The target is a DUF6173 family protein from Paracoccus.

Target sequence: MPAISPDKAICAEAEQAAMLYAAEEVFNHILGRVKAFQAQLPEDHELGLQLADMGAGQALHVRGMSYKNPNIIEFSGMLNGAQQVLIIQHISQLSFLLIAVPPPADQKPYRIGFGADL

Starting minibinder sequence: NNKMKKMMLMMLIMMYMMLEMKYVKEAEKAKAKLLKLKAKRARGGGGGEEGEEIEKKIRKILNKIYRIYKKWQAAAEILYKLTMKLKKLMQ

In silico complex, binder last:
């Protein structure tokens, strides 16, 4: 007769935490994907990020990533290797490519390290 | 035929009941980890940076519990629908 279910009090706590700390969860996932992608990059290329509304050939040369709970993720870097920008997005709006790009002129390829916070 | 449909529904119901039990077991394992972390926090699991790491681990396991709960919920909904279909066939 009793329905088999997870502990209701723990699930309610988990649901509240999932809502309050969603950006942190998304950030950790993306950071893991970024590290894996960087490991496969050619030595003469670095990480680029291309939003859906960017024109062909445009990319952010990513220099940092951060988040603000509950729902904000940020990417910092240089647009087309020159203009310093900060992308601020709600986690529900994320839609982008990780791409390999050559570094800006006269610069060595950049790798985002384990401390890529702002 | 109806007999074949009843047998297939019974097999699907059994599969989803087992899936529900799997998710409950997974949630209980994650709950045990959560309780260990909460106990460590309560013992003064270090100041400053160590306390922050414990809090991050707690948030991570809570997120895991939430994902398991959503999977359980989806399985429970399907099981309910299959059970109602079988009841109609048995009338």
């Amino acid at each position: 007769m009793p329905a088999i279910s997870p502990d209701k009090a723990i699930c309610a706590e988990a649901e509240q935490a999932a809502m309050l700390y969603a950006a942190e969860e998304v950030f950790n996932h993306i950071l893991g994907r970024v590290k894996a992608f960087q490991a496969q990059l050619p030595e003469d290329h670095e990480l680029g990020l291309q939003l859906a509304d960017m024109g062909a050939g445009q990319a952010l040369h990513v220099r940092g990533m951060s988040y603000k709970n509950p729902n904000i993720i940020e990417f910092s870097g240089m647009l087309n290797g020159a203009q310093q920008v900060l992308i601020i997005q709600h986690i529900s709006q994320l839609s982008f490519l990780l791409i390999a790009v050559p570094p800006p002129a006269d610069q060595k390829p950049y790798r985002i390290g384990f401390g890529a916070d702002l | 035929n109806n007999k074949m449909k009843k047998m297939m529904l019974m097999m699907l119901i059994m599969m989803y009941m087992m899936l529900e039990m799997k998710y409950v077991k997974e949630a209980e394992k994650a709950k045990a980890k959560l309780l260990k972390l909460k106990a460590k926090r309560a013992r003064g699991g270090g100041g400053g940076e160590e306390g922050e790491e414990i809090e991050k681990k707690i948030r991570k396991i809570l997120n895991k519990i939430y994902r398991i709960y959503k999977k359980w919920q989806a399985a429970a909904e399907i099981l309910y629908k299959l059970t109602m279909k079988l009841k109609k066939l048995m009338q």

All structures and effects on binding described here were predicted by computation, and none was measured.

The first mutant carried two changes in the binder's first helix, E to L at position 20 and A to I at position 27. E20 had only grazed I4 in the target's N-terminal loop, while A27 had rested on P6 of the same loop. The mutant scored above the starting sequence and became the working design. L20 now lay against the target's I4, and I27 kept the contact with P6. Nearby, the binder's M21, V24 and Y69 picked up the target's P2, A3 and P6, respectively, although contacts with its D7 and I10 thinned. Larger nonpolar surfaces probably suited this largely nonpolar loop, but the two changes cannot be credited separately.

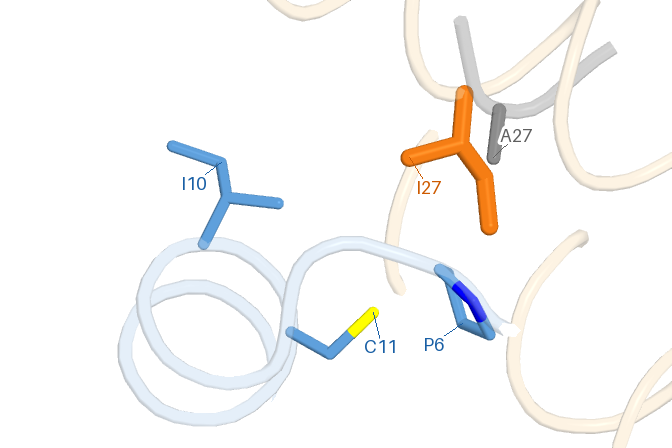
A to I at binder position 27 beside the target's P6, I10 and C11, with the old side chain in gray, the new one in orange and target residues in blue. These views use one predicted model apiece and draw its polar contacts as dashes; the discussion ignores those that don't recur across predictions.

In the second helix, the next mutant changed W to S at position 72 and Q to H at position 73. W72 had covered the target's I4, S5 and P6 and formed a hydrogen bond to the backbone of I4, whereas Q73 had merely brushed its E15. This pair ranked far lower than the working design, and the prediction could no longer place the binder reliably. Loss of the tryptophan is the likelier cause, since serine has neither the surface nor the reach of an indole ring.

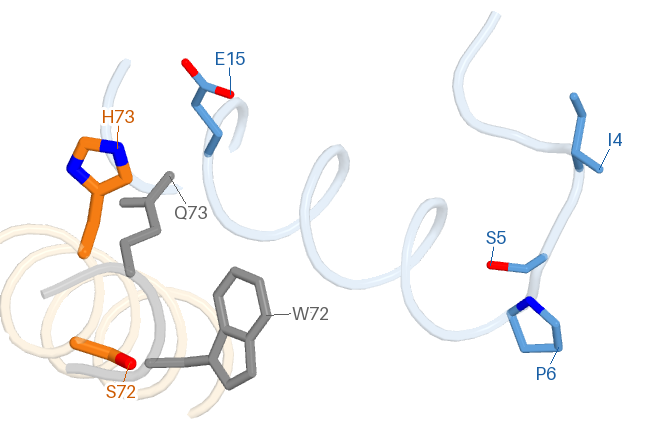
W to S at position 72 and Q to H at position 73, with the target's I4, S5, P6 and E15.

L to A at position 20 was then combined with E to L at position 28. L20 had leaned on the target's I4, and E28 had sat close to the like charge of its D7. The mutant scored level with the working design, which was retained. A20 scarcely reached I4, and L28 found no lasting partner. Either both positions mattered little, or relief of the repulsion offset the lost packing.

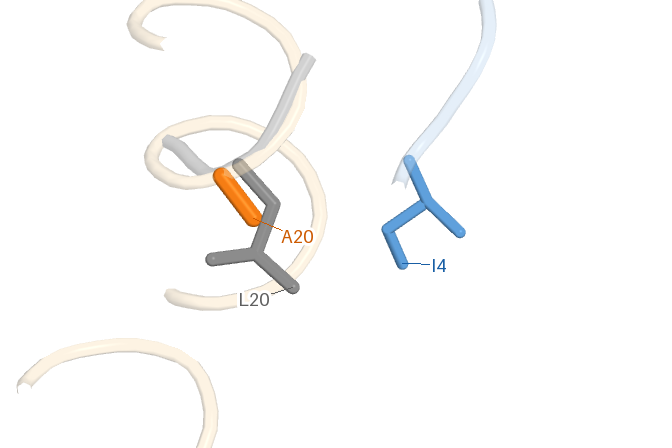
L to A at position 20, next to the target's I4.

Another mutant changed Y to R at position 69 and W to L at position 72. Y69 had touched the target's P6, C11 and E15, adjoining the stretch from I4 to P6 held by W72. The result scored far below the working design. The binder adopted a different pose, in which R69 formed a salt bridge with the target's E24 and touched its N28, and L72 met its Y21. Without the two aromatic rings, the original arrangement apparently lost its anchor, and the new contacts did not compensate.

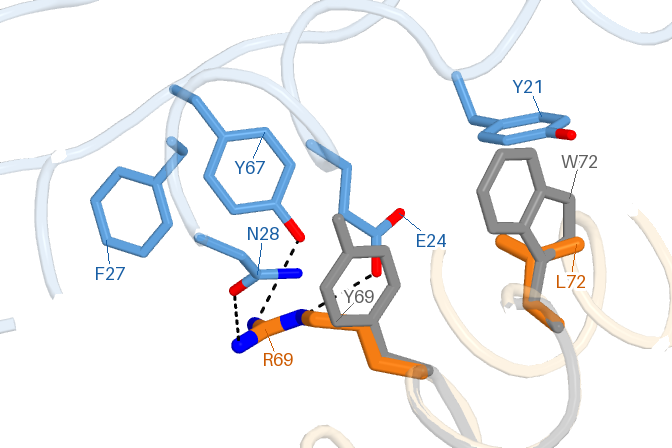
Y to R at position 69 and W to L at position 72 in superimposed designs, with the target's Y21, E24, F27, N28 and Y67.

M to A at position 21 came with R to F at position 59. The binder's M21 had contacted the target's P2 and I4. At the other end of the site, R59 had lain against the target's Y21 and paired with its E24. This mutant ranked lower and was set aside. A21 kept only P2, while F59 kept Y21 but could form no salt bridge. The missing charge pair is a plausible explanation, though the change at position 21 was not separated from it.

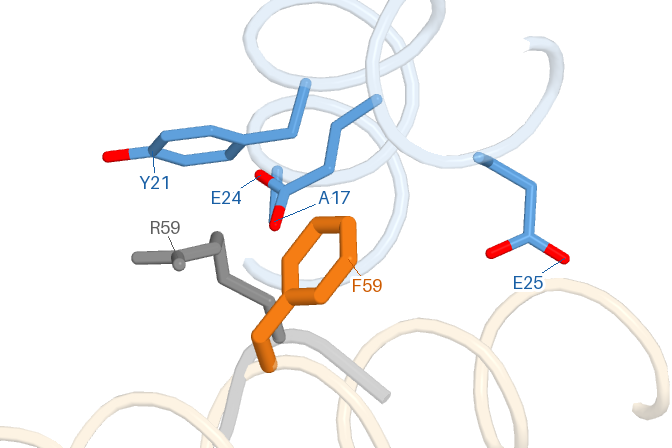
R to F at position 59, with the target's A17, Y21, E24 and E25.

The following mutant changed L to I at position 20 and L to D at position 62. L20 had touched the target's I4, and L62 had nestled against E13, A14 and A17 on the target's helix. It fell far below the working design, with no dependable binding arrangement. Aspartate is the stronger suspect, because it would put a negative charge against two alanine methyl groups and beside a glutamate, whereas position 20 had already accepted alanine.

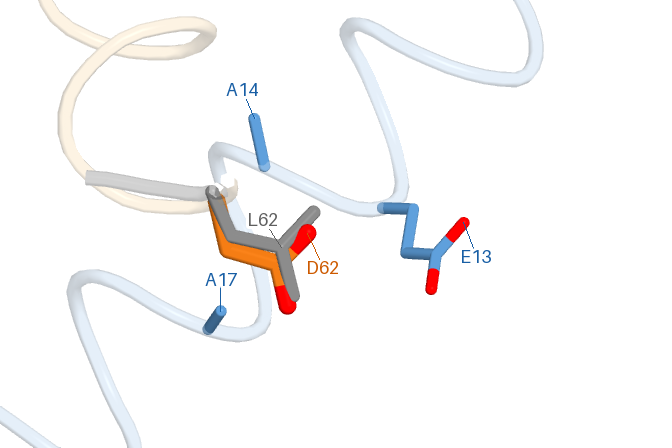
L to D at position 62 in superimposed designs, with the target's E13, A14 and A17.

Next came K to R at position 56 and L to V at position 62, both in the second helix. K56 had been at the margin of the target's E24, while L62 had spanned its E13, A14 and A17. The pair scored below the working design. R56 made no consistent contact, and V62 retained the two alanines but no longer reached E13. Valine is shorter than leucine and less favorable in a helix, and either property may have counted against it.

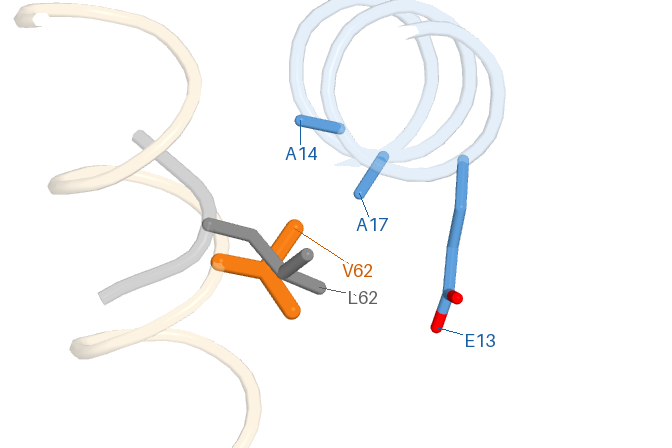
L to V at position 62, facing the target's E13, A14 and A17.

I to V at position 27 was paired with N to M at position 63. I27 had rested on the target's P6, and N63 had touched its E25 and formed a hydrogen bond to it. The ranking hardly moved, and neither change was kept. V27 still met P6, while M63 gave up the hydrogen bond but stayed against E25 and added the target's A18. The new nonpolar contact may have balanced the polar one it displaced.

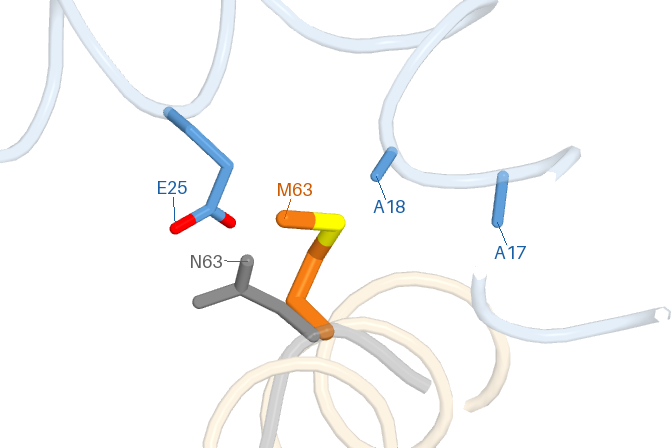
N to M at position 63, with the target's A17, A18 and E25.

A further mutant changed Y to L at position 69 and W to I at position 72. Between them, the old rings had engaged the target's I4, S5, P6, C11 and E15. It ranked far lower than the working design. L69 held only C11, I72 had no stable contact, and the binder's first helix lost part of its hold on the target's P2, A3 and I4. Hydrophobicity alone was evidently not enough here. The breadth of the rings, and perhaps the indole's hydrogen bond, seemed to be needed.

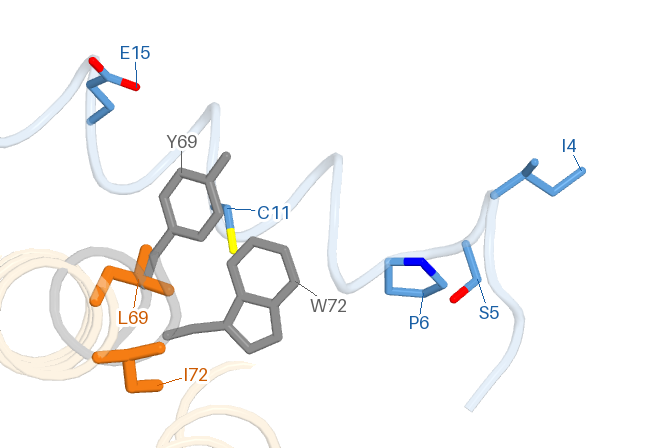
Y to L at position 69 and W to I at position 72, with the target's I4, S5, P6, C11 and E15.

In the first helix, M to L at position 21 was tried with L to K at position 34. M21 had touched the target's P2 and I4, and L34 its I10. The mutant scored about even with the working design and was not adopted. L21 retained P2 alone. K34 still lay against I10 and formed a salt bridge with the target's E13, but the binder's K38 lost its own bridge to that residue. One lysine seems simply to have taken over from another.

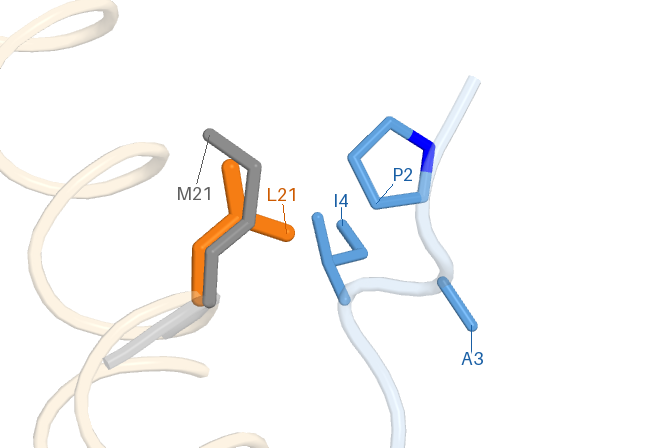
M to L at position 21, with the target's P2, A3 and I4.

M to K at position 18 accompanied Y to N at position 66. The binder's M18 had had no regular partner on the target, whereas Y66 had covered the target's A14, E15 and A18. These changes left the ranking essentially where it was, so the working design stood. K18 also stayed clear of the target, N66 touched the same three residues as the tyrosine, and the binder's K70 gained a salt bridge with E15. A large ring appeared dispensable at this position.

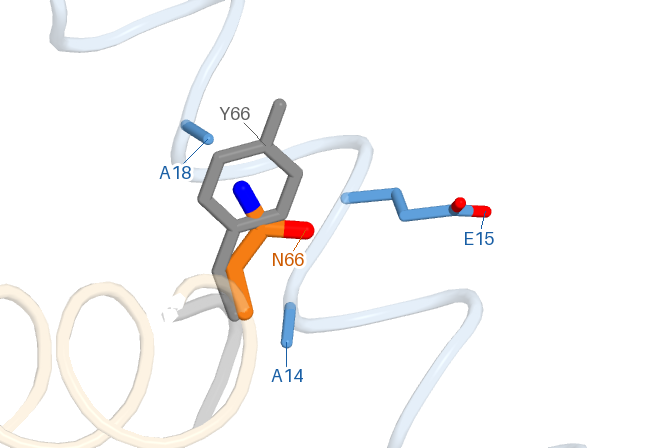
Y to N at position 66, facing the target's A14, E15 and A18.

K to R at position 38 was tested alone. The lysine, in the first helix, had formed a salt bridge with the target's E13. The mutant ranked alongside the working design and did not replace it. Arginine made the same bridge, suggesting that either positive side chain could serve.

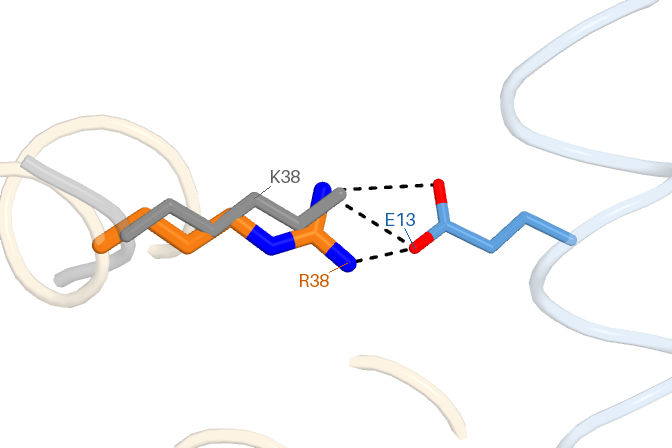
K to R at position 38, opposite the target's E13.

The next mutant changed I to V at position 27 and R to E at position 59. I27 had contacted the target's P6, and R59 its Y21 and E24, the latter through a salt bridge. It scored far below the working design, and its position on the target became uncertain. Since V27 had been tolerated earlier, the charge reversal was the probable cause, turning an attraction to E24 into a repulsion.

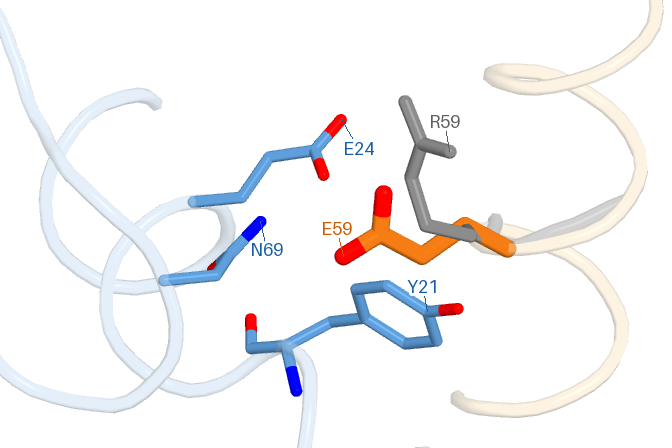
R to E at position 59 in superimposed designs, with the target's Y21, E24 and N69.

M to S at position 21 was then joined with N to F at position 63. M21 had lain against the target's P2 and I4, while N63 had engaged only its E25. This mutant ranked higher and became the working design. S21 just skimmed the target's P2, A3 and I4, but F63 spread across its A17, A18, Y21 and E25. The ring plausibly covered more of this nonpolar patch than asparagine or methionine could, although the serine may also have contributed.

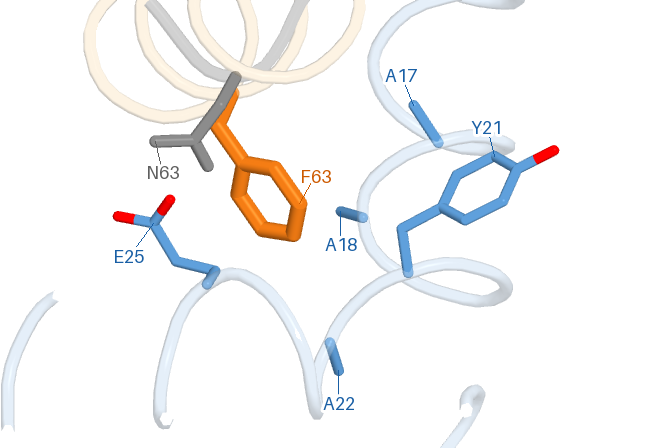
N to F at position 63, with the target's A17, A18, Y21, A22 and E25.

Two neighbors were changed together, L to P at position 62 and F to H at position 63. L62 had touched the target's E13, A14 and A17, and F63 its A17, A18, Y21 and E25. The mutant ranked far lower than the new working design. P62 lost E13, H63 lost A17 and Y21, and the binder's Y66 and Y69 each shed a contact. Proline probably distorted the second helix, and the smaller, more polar histidine may have added to the cost.

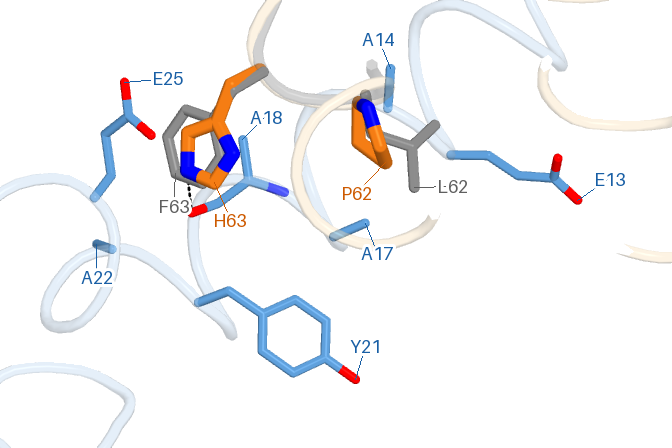
L to P at position 62 and F to H at position 63, with the target's E13, A14, A17, A18, Y21, A22 and E25.

Y to N at position 66 was tried again, now by itself and in the design carrying S21 and F63. The tyrosine had contacted the target's A14, E15 and A18. The mutant scored above the working design and was kept. N66 held the two alanines but not E15, while the binder's F63 exchanged the target's A17 for E24. The smaller side chain may have given the phenylalanine, one turn away, room to settle. That would fit the earlier neutral result without F63, but that mutant also carried K18, and the contacts alone do not explain the gain.

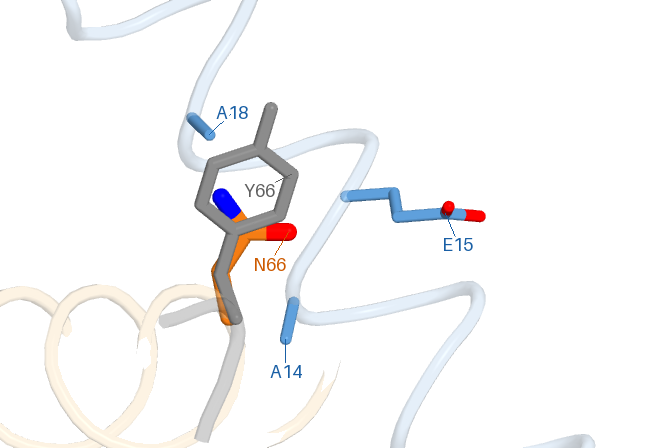
Y to N at position 66, with the target's A14, E15 and A18.

This last working design was the best overall. It carried L20, S21, I27, F63 and N66, had a confidently predicted interface, and ranked far higher than the start.

Final sequence: NNKMKKMMLMMLIMMYMMLLSKYVKEIEKAKAKLLKLKAKRARGGGGGEEGEEIEKKIRKILFKINRIYKKWQAAAEILYKLTMKLKKLMQ

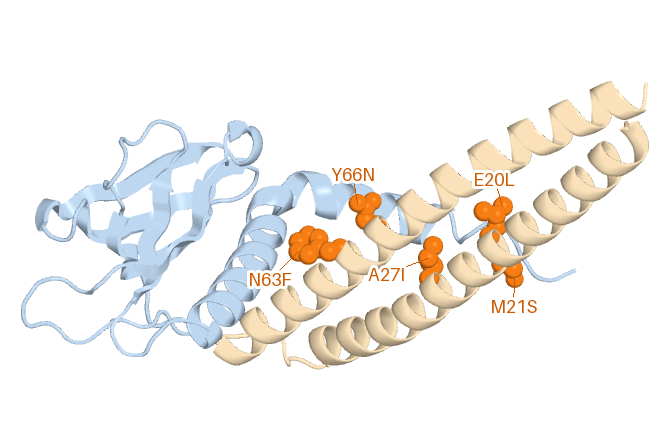
The whole final complex, with the target in pale blue, the binder in pale orange and side chains that differ from the start as orange spheres.

The predictions favored a binder that held both the target's N-terminal loop and the helix after it. At the loop, they favored aromatic rings at binder positions 69 and 72, with tryptophan hydrogen bonding to the backbone of the target's I4, supported by nonpolar side chains at positions 20, 24 and 27. Along the helix, they favored leucine at position 62 and phenylalanine at position 63 over the target's alanines and Y21, with the smaller asparagine at position 66. Positive residues met the target's acidic ones: the binder's K31, K38, R59 and R67 paired with D7, E13, E24 and E25, respectively. Binder positions 20, 21 and 34 appeared to allow some variety. The changes to avoid, though each was seen only in a pair, were replacing the rings at positions 69 and 72, removing or reversing the charge at position 59, and putting aspartate, proline or the shorter valine at position 62.